The target is a DUF6922 domain-containing protein from Sphingobacteriaceae.

Target sequence: MIHKVSRPDLPKVLFWDFDFDRLDWHRSYRTIIERVLDKGSPSEWEEMIRFYGRENVIEALKKNITYLSDMTMEAVCKYFQLSKEMLKCYTKKQSGQGHWH

Starting nanobody, numbered sequentially along the chain: QVQLQESGGGLVQPGGSLRLSCAASGRIPSDNSSSWFRQAPGKEREFVAVAYSGTRIKFYADSVQGRFTVSRDDAKNTVYLQMNSLKPEDTAVYYCAIRDLNGLYYGPDYWGQGTQVTVSA

Predicted starting complex, target first:
């Protein structure tokens, strides 16, 4: 059906818990971006941003990515020059705040 | 069931513009992507552009980046492809597709029947 769709140059090991060869890299953009931000190397961040586009990644952070660890959230804010209040994951954490272990 | 109908194809000179439309009806998934694909004779069907419900996020194939713009009118359940600076290599049948975003993997989409775009002198 769909035969010619480019994909990011990201390693299979980063996605060990998925059926890597069947991932729809456009449909899964939320999951892929979240995974790379959480577990990816600096070069893997760069490749993800090249593939999706910086503005699309920022939009996903603002509207679609609902969870990042505190450490990843800080790194994201530094890298993209955003405040925490701009991130969906931050505002969701504040509004649904519970106790974490 | 989703029904899709493309329109707006035609013959155009190199450098010209066309605007394709894809009208959707039926049970359209609330969280969906709307995509354009194209297939030239003897070639594989290839991705062109995608837009998403509920966000401004859009992706484009490298070959059309900067020349084509995908957009959605959710009130009309219609997706558009504005094609500018057309080249002979853009000649193809253009298909729209809608996909439910509740999965991570390739699977069946709803497809239109296609509209022909021909770019020639």
């Amino acid at each position: 059906m769909i035969h010619k769709v480019s994909r990011p140059d990201l390693p299979k090991v980063l996605f060990w818990d998925f059926d890597f060869d069947r991932l729809d890299w456009h449909r899964s953009y939320r999951t892929i971006i979240e995974r790379v931000l959480d577990k990816g190397s600096p070069s893997e961040w760069e490749e993800m941003i090249r593939f999706y586009g910086r503005e699309n990644v920022i939009e996903a952070l603002k509207k679609n990515i609902t969870y990042l660890s505190d450490m990843t959230m800080e790194a994201v804010c530094k890298y993209f020059q955003l405040s925490k209040e701009m991130l969906k994951c931050y505002t969701k954490k504040q509004s649904g705040q519970g106790h974490w272990h | 069931q989703v029904q899709l109908q493309e329109s707006g194809g035609g013959l155009v000179q190199p450098g010209g513009s066309l605007r394709l439309s894809c009208a959707a009806s039926g049970r359209i998934p609330s969280d969906n992507s709307s995509s354009w694909f194209r297939q030239a004779p003897g070639k594989e069907r290839e991705f062109v552009a995608v837009a998403y419900s509920g966000t401004r996020i859009k992706f484009y194939a490298d070959s059309v980046q900067g020349r084509f713009t995908v957009s959605r009118d959710d009130a009309k359940n219609t997706v558009y492809l504005q094609m500018n600076s057309l080249k002979p290599e853009d000649t193809a049948v253009y298909y729209c597709a809608i996909r439910d975003l509740n999965g991570l993997y390739y699977g069946p989409d709803y497809w239109g029947q296609g509209t022909q775009v021909t770019v020639s002198a």

All structures and binding outcomes here are computed predictions, and none was tested by experiment.

## Trial 1

The combination p.Arg56Asn + p.Phe59Leu + p.Arg99Tyr + p.Leu101Glu left predicted binding about unchanged. Binder positions 56 and 99 traded salt bridges with target Glu59 and Asp24 for hydrogen bonds, and the smaller Leu59 lost target Tyr29 and Asn56. Meanwhile, the binder's Glu101 gained a salt bridge with target Arg30. Gains and losses may have cancelled, and the starting nanobody remained the best design so far.

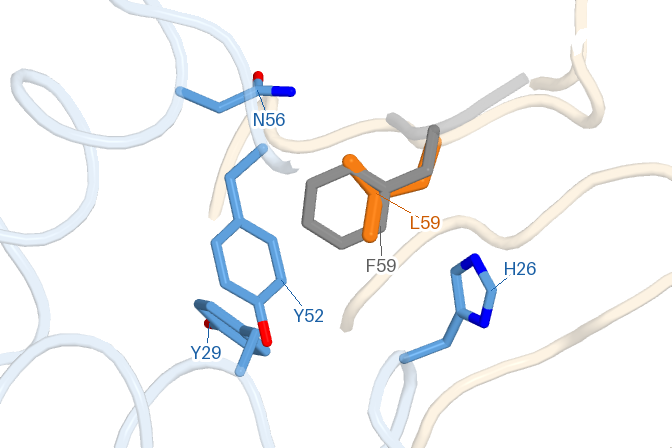
The mutation p.Phe59Leu beside target His26, Tyr29, Tyr52 and Asn56, with the old side chain gray, the new one orange and target residues blue. Only one of the repeated predictions is pictured each time, with dashes for its possible hydrogen bonds; the description keeps to bonds found in a majority of the models.

## Trial 2

With p.Leu104Phe, the predicted effect was strongly negative. In CDR3, the leucine had nestled against target Phe18, Ser28 and Thr31, while its backbone hydrogen-bonded to Asp24 and Ser28. The variant could not be placed reliably, so the contacts gave no clear cause.

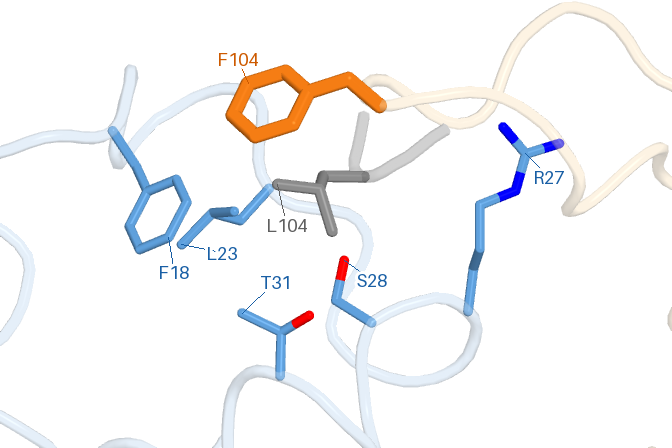
The mutation p.Leu104Phe, overlaid on the earlier pose, near target Phe18, Ser28 and Thr31.

## Trial 3

Together, p.Tyr52His + p.Ile57Gln + p.Phe59Trp + p.Leu104Lys were predicted to destabilize the complex severely. The three original CDR2 residues had all touched target Tyr29, and Leu104 had met target Phe18. Adding polarity, bulk and charge plausibly disturbed these greasy contacts, but no dependable model emerged and no single mutation could be blamed.

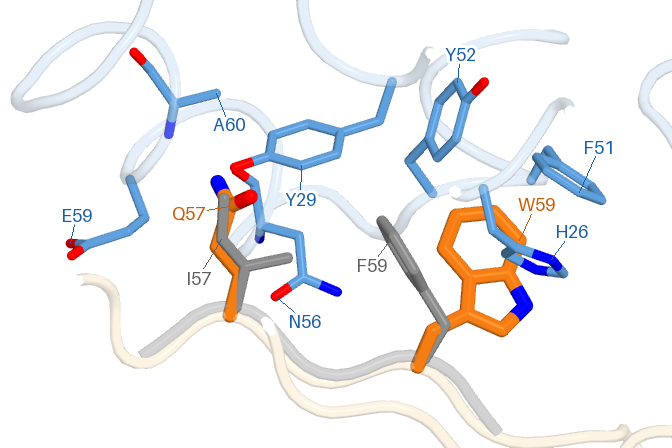
The mutations p.Phe59Trp + p.Ile57Gln, overlaid on the earlier pose, near target His26, Tyr29, Tyr52 and Asn56.

## Trial 4

The p.Tyr52Asn variant was predicted to bind more weakly. The binder's tyrosine had leaned on target Tyr29 and hydrogen-bonded to the backbone of His26. Asparagine is shorter and has no ring, so it probably could not cover that surface, although its placement was uncertain.

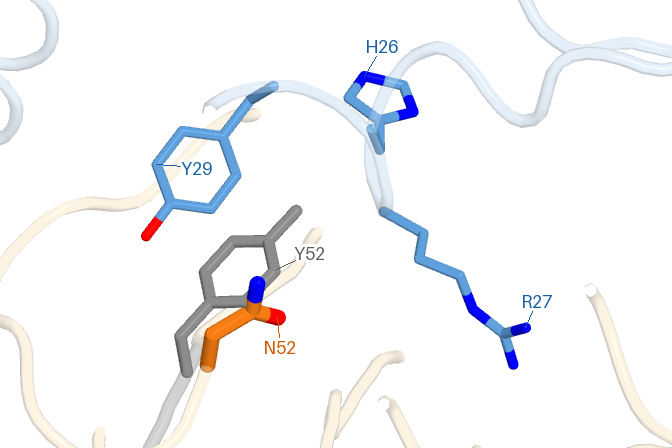
The mutation p.Tyr52Asn, overlaid on the earlier pose, beside target His26, Arg27 and Tyr29.

## Trial 5

For p.Arg56Ala, the prediction was much weaker binding. This CDR2 arginine had lain along target Glu59 and formed a salt bridge with it, which alanine cannot do. Yet trial 1 had lost that bridge with no net penalty, so charge may not have been the whole explanation. The variant gave no trustworthy pose to examine.

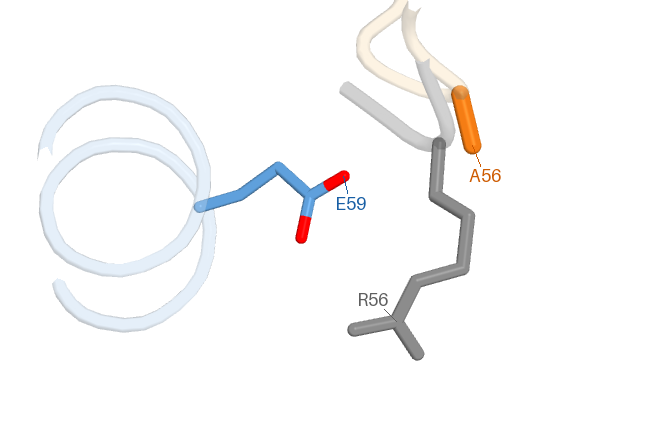
The mutation p.Arg56Ala beside target Glu59.

## Trial 6

The mutation p.Tyr106Met had a large negative predicted effect. The CDR3 tyrosine had rested across target Arg22, Leu23 and Asp24, with a backbone-to-backbone hydrogen bond to Arg22. A flexible methionine may have supported this stretch less well than a flat ring, and its binding mode remained unresolved.

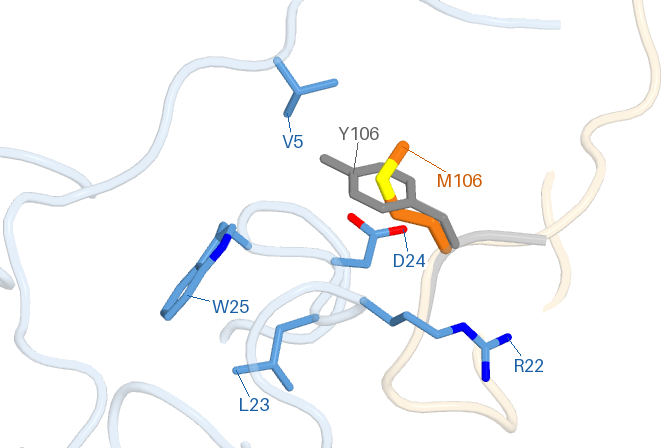
The mutation p.Tyr106Met near target Arg22, Leu23 and Asp24.

## Trial 7

Introducing p.Tyr52Trp was predicted to destabilize the complex greatly. No credible arrangement replaced the tyrosine's contacts with target His26 and Tyr29. Taken with the asparagine result, this suggested a site sensitive to shape, where a double ring was too bulky.

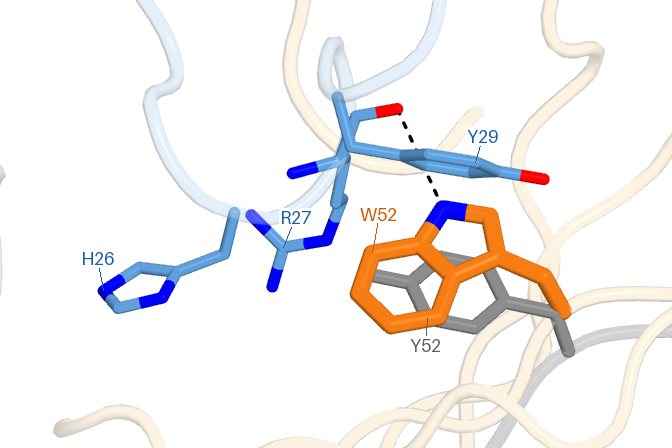
The mutation p.Tyr52Trp beside target His26, Arg27 and Tyr29.

## Trial 8

The set p.Tyr52Phe + p.Arg56Lys + p.Ile57Val + p.Leu104Phe was predicted to stabilize the complex, and it became the best design so far. The nanobody shifted. Its Phe52 gave up the hydrogen bond to target His26 but lay against Arg27 and Tyr29, and its framework Phe37 also reached Arg27. The binder's Val57 kept target Tyr29, Asn56 and Glu59, while its Lys56 only grazed Glu59 and its Phe104 had no persistent partner.

These contacts did not readily explain the gain. However, p.Leu104Phe had fared badly alone, so its effect evidently depended on the accompanying mutations.

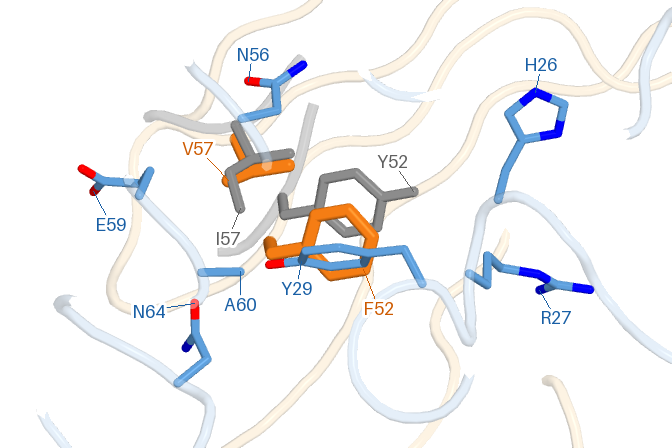
The mutations p.Ile57Val + p.Tyr52Phe near target Arg27, Tyr29, Asn56 and Glu59.

## Trial 9

Adding p.Gly54Tyr made predicted binding much weaker. This CDR2 glycine had only brushed target Lys63. A large ring might have crowded the interface or restricted the loop's backbone, but the model was too uncertain to say which.

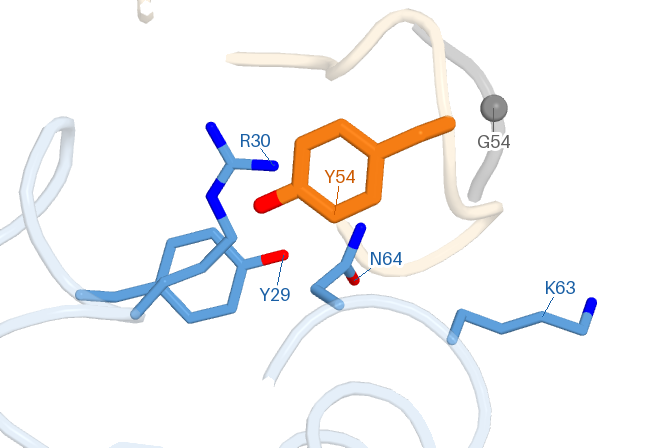
The mutation p.Gly54Tyr, overlaid on the earlier pose, near target Tyr29, Arg30, Lys63 and Asn64.

## Trial 10

The reversion p.Phe52Tyr had a sharply negative predicted effect. Phenylalanine had sat against target Arg27 and Tyr29, and restoring the hydroxyl left no reliable pose. Tyrosine had served in the starting design, so the hydroxyl apparently became a liability alongside the other trial 8 mutations.

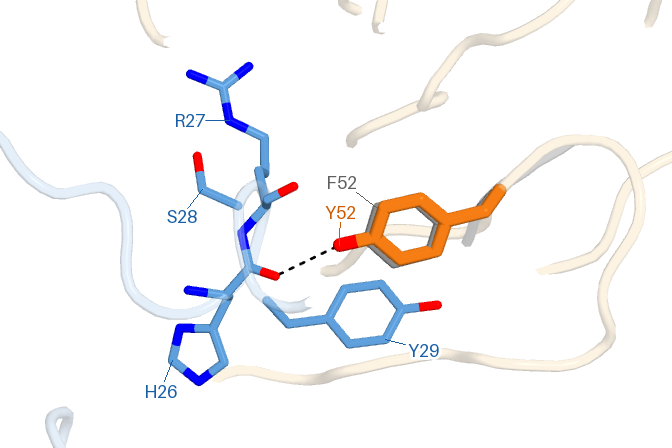
The mutation p.Phe52Tyr beside target His26, Arg27, Ser28 and Tyr29.

## Trial 11

With p.Asn102Tyr, the nanobody was predicted to bind far more tightly, and this became the best design so far. The CDR3 asparagine had made no lasting contact, whereas the tyrosine formed a backbone hydrogen bond to target Arg27. The pose shifted again: binder Phe37 moved from target Arg27 to His3, and framework Arg45 and Phe47 paired their backbones with target Lys4. The benefit therefore probably came from reseating the nanobody more than from the ring's own contacts.

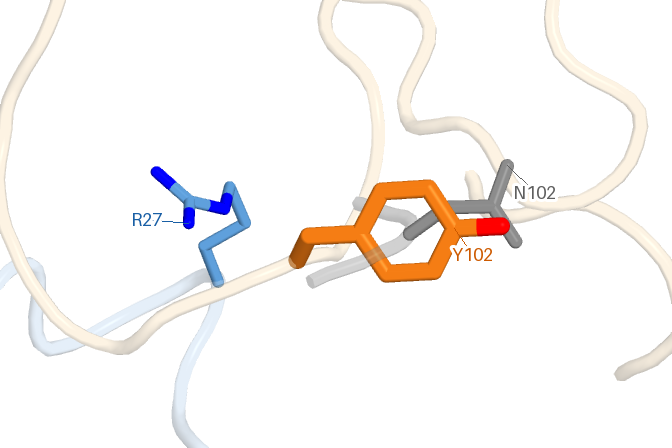
The mutation p.Asn102Tyr beside target Arg27, with the old binder overlaid on the new pose.

## Trial 12

The combination p.Ser33Arg + p.Lys58Ser + p.Tyr105Asp + p.Tyr106Gln was predicted to destabilize the complex badly. Binder Ser33 had lacked a steady partner, and Lys58 had made a backbone hydrogen bond to target Asn56. The two tyrosines had covered target Phe18, Asp19 and Arg22 through Asp24. Losing those rings and bringing an acid near Asp19 were plausible causes, though the mutations were not separated and the pose was unresolved.

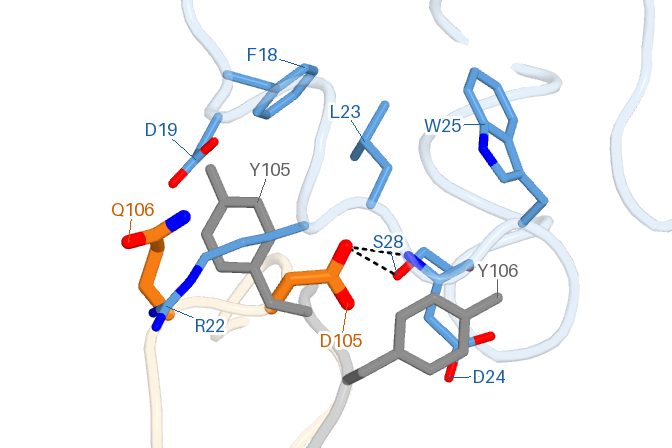
The mutations p.Tyr105Asp + p.Tyr106Gln near target Phe18, Asp19, Arg22, Leu23 and Asp24.

## Trial 13

The predicted effect of p.Ser34Met was positive, making this the best design so far. Neither residue at this CDR1 position steadily touched the target. Elsewhere, binder Phe52 moved from target Arg27 to His26, Leu101 gained packing and a backbone hydrogen bond with target Arg30, and Tyr102 lost its bond to Arg27. Methionine may have acted indirectly, by supporting the binding loops from within the nanobody.

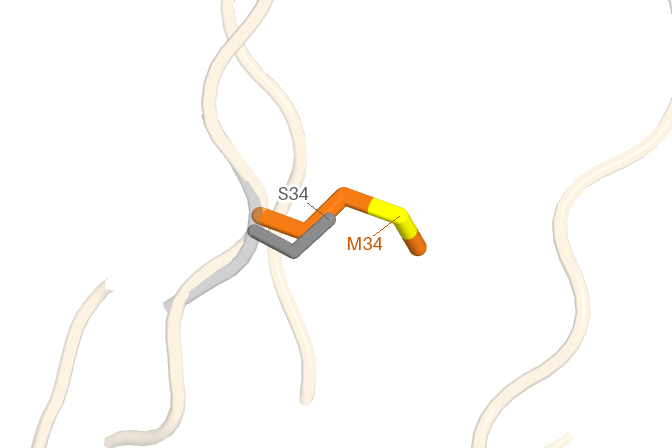
The mutation p.Ser34Met, with no target residue close enough to be drawn.

## Trial 14

The p.Val57Asp variant was predicted to bind much more weakly. The binder's valine, like isoleucine before it, had fitted against target Tyr29, Asn56 and Glu59. Aspartate would put a negative charge in that sheltered spot next to another acid, a likely reason why no convincing complex was modelled.

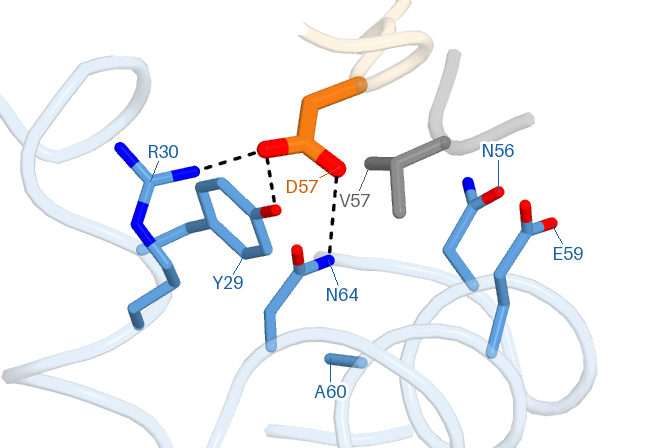
The mutation p.Val57Asp near target Tyr29, Asn56 and Glu59.

## Trial 15

For p.Gly103Asp, the predicted effect was strongly negative. This CDR3 position kept its backbone hydrogen bond to target Arg27 but gained no salt bridge. Binder Asp100 lost its own bridge to Arg27, and Leu101 lost its backbone bond to target Arg30. The added acid may have competed with Asp100, or the loop may have needed glycine's flexibility.

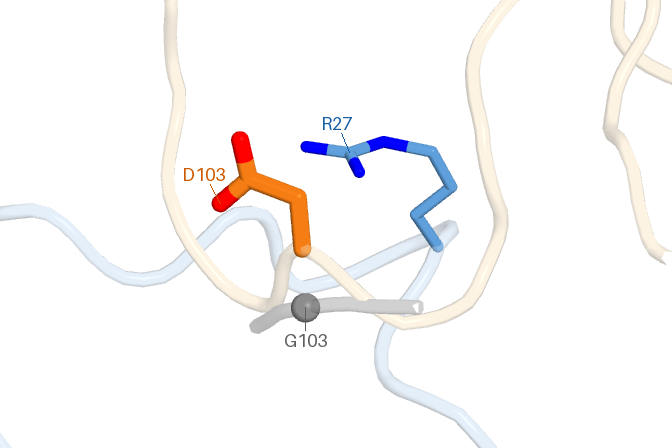
The mutation p.Gly103Asp beside target Arg27.

## Trial 16

Predicted binding was essentially the same with p.Leu101Trp, which was not carried forward. Tryptophan kept the leucine's contacts with target Arg27 and Arg30, reached Tyr29 and hydrogen-bonded to the Arg27 backbone. But binder Asp31 lost its salt bridge with target Arg30, and Thr55 its hydrogen bond to target Glu59. The larger ring seemed to gain locally what it cost elsewhere.

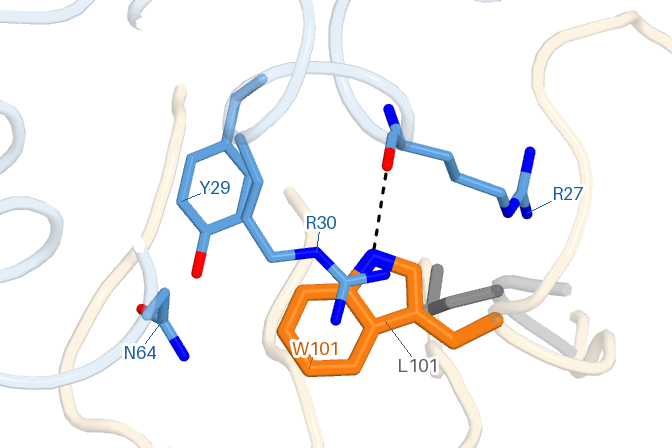
The mutation p.Leu101Trp near target Arg27, Tyr29 and Arg30.

## Trial 17

Together, p.Phe59Leu + p.Leu101Lys + p.Phe104His + p.Tyr105Phe were predicted to destabilize the complex substantially. Binder Phe104 had by now settled against target Phe18, Ser28 and Thr31, and Tyr105 had hydrogen-bonded to the Asp19 backbone. In the shifted pose, their replacements scarcely reached the target. Lys101 lost hold of target Arg27 and Arg30, perhaps through charge repulsion, and Leu59 lost target Asn56. Much of the CDR3 grip was gone, though no one mutation could be singled out.

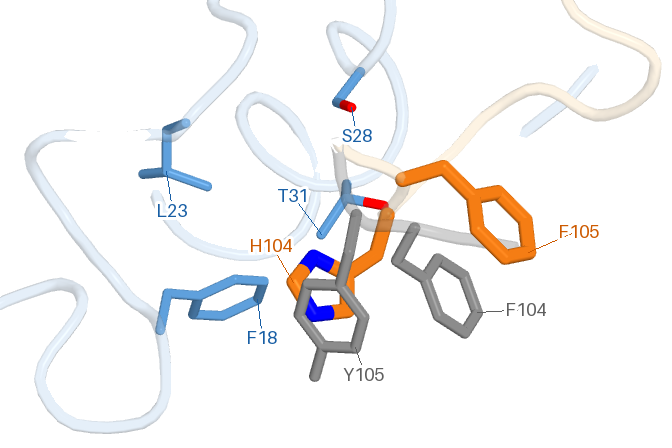
The mutations p.Tyr105Phe + p.Phe104His near target Phe18, Leu23, Ser28 and Thr31, with the old binder overlaid on the new pose.

## Trial 18

The set p.Phe52Tyr + p.Lys58Ala + p.Phe104Gly + p.Tyr105Gly gave far weaker predicted binding. The glycines removed the rings that had covered target Phe18 and its neighbours, and probably loosened CDR3. Binder Lys58 had bonded to target Asn56 through backbone, which alanine could in principle preserve. Since p.Phe52Tyr had already been damaging alone and the pose was uncertain, the glycines' share remained unknown.

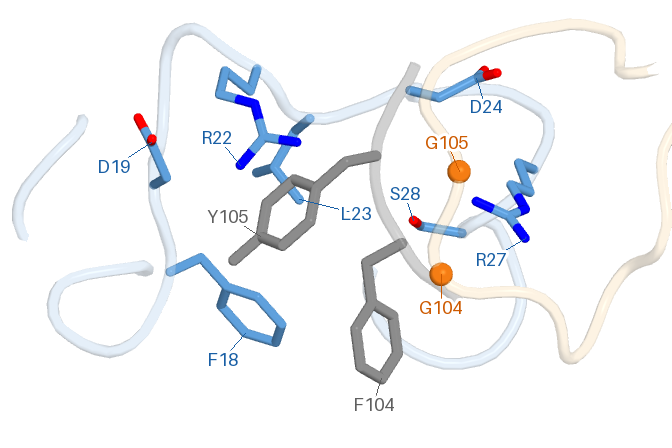
The mutations p.Tyr105Gly + p.Phe104Gly, overlaid on the earlier pose, near target Phe18, Asp19, Arg22, Leu23 and Ser28.

## The overall best design

The best design came from trial 13 and carried p.Ser34Met + p.Tyr52Phe + p.Arg56Lys + p.Ile57Val + p.Asn102Tyr + p.Leu104Phe. Its interface was modelled with confidence, and it was predicted to bind far more tightly than the starting nanobody.

Final sequence: QVQLQESGGGLVQPGGSLRLSCAASGRIPSDNSMSWFRQAPGKEREFVAVAFSGTKVKFYADSVQGRFTVSRDDAKNTVYLQMNSLKPEDTAVYYCAIRDLYGFYYGPDYWGQGTQVTVSA

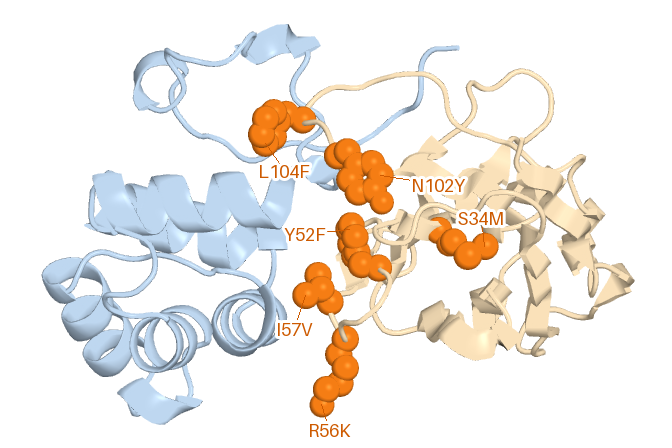
The whole final complex, with the target pale blue, the binder pale orange and side chains that differ from the start shown as orange spheres.

## What the predictions favored

Around target His26 and Tyr29, the predictions favored a nonpolar CDR2 face: phenylalanine at binder position 52, a small branched side chain at 57 and the original Phe59. Along target Phe18 through Asp24, they favored keeping the CDR3 rings of Tyr105 and Tyr106, with a hydrophobic residue at 104, where phenylalanine succeeded only alongside other mutations.

The favored design met target Arg27 and Arg30 with binder Asp100 and Asp31, and with leucine at 101, where tryptophan did about as well. Its framework Arg45 and Phe47 paired through their backbones with target Lys4. Binder Met34 and Tyr102 improved predicted binding despite having no steady target contact in the final model, probably by positioning the loops.

The predictions argued against replacing binder Gly54 with tyrosine, trimming position 56 to alanine, putting aspartate at 57 or 103, or exchanging Tyr106 for methionine. At position 52, they disfavored asparagine, tryptophan and, once the surrounding design had changed, even the original tyrosine.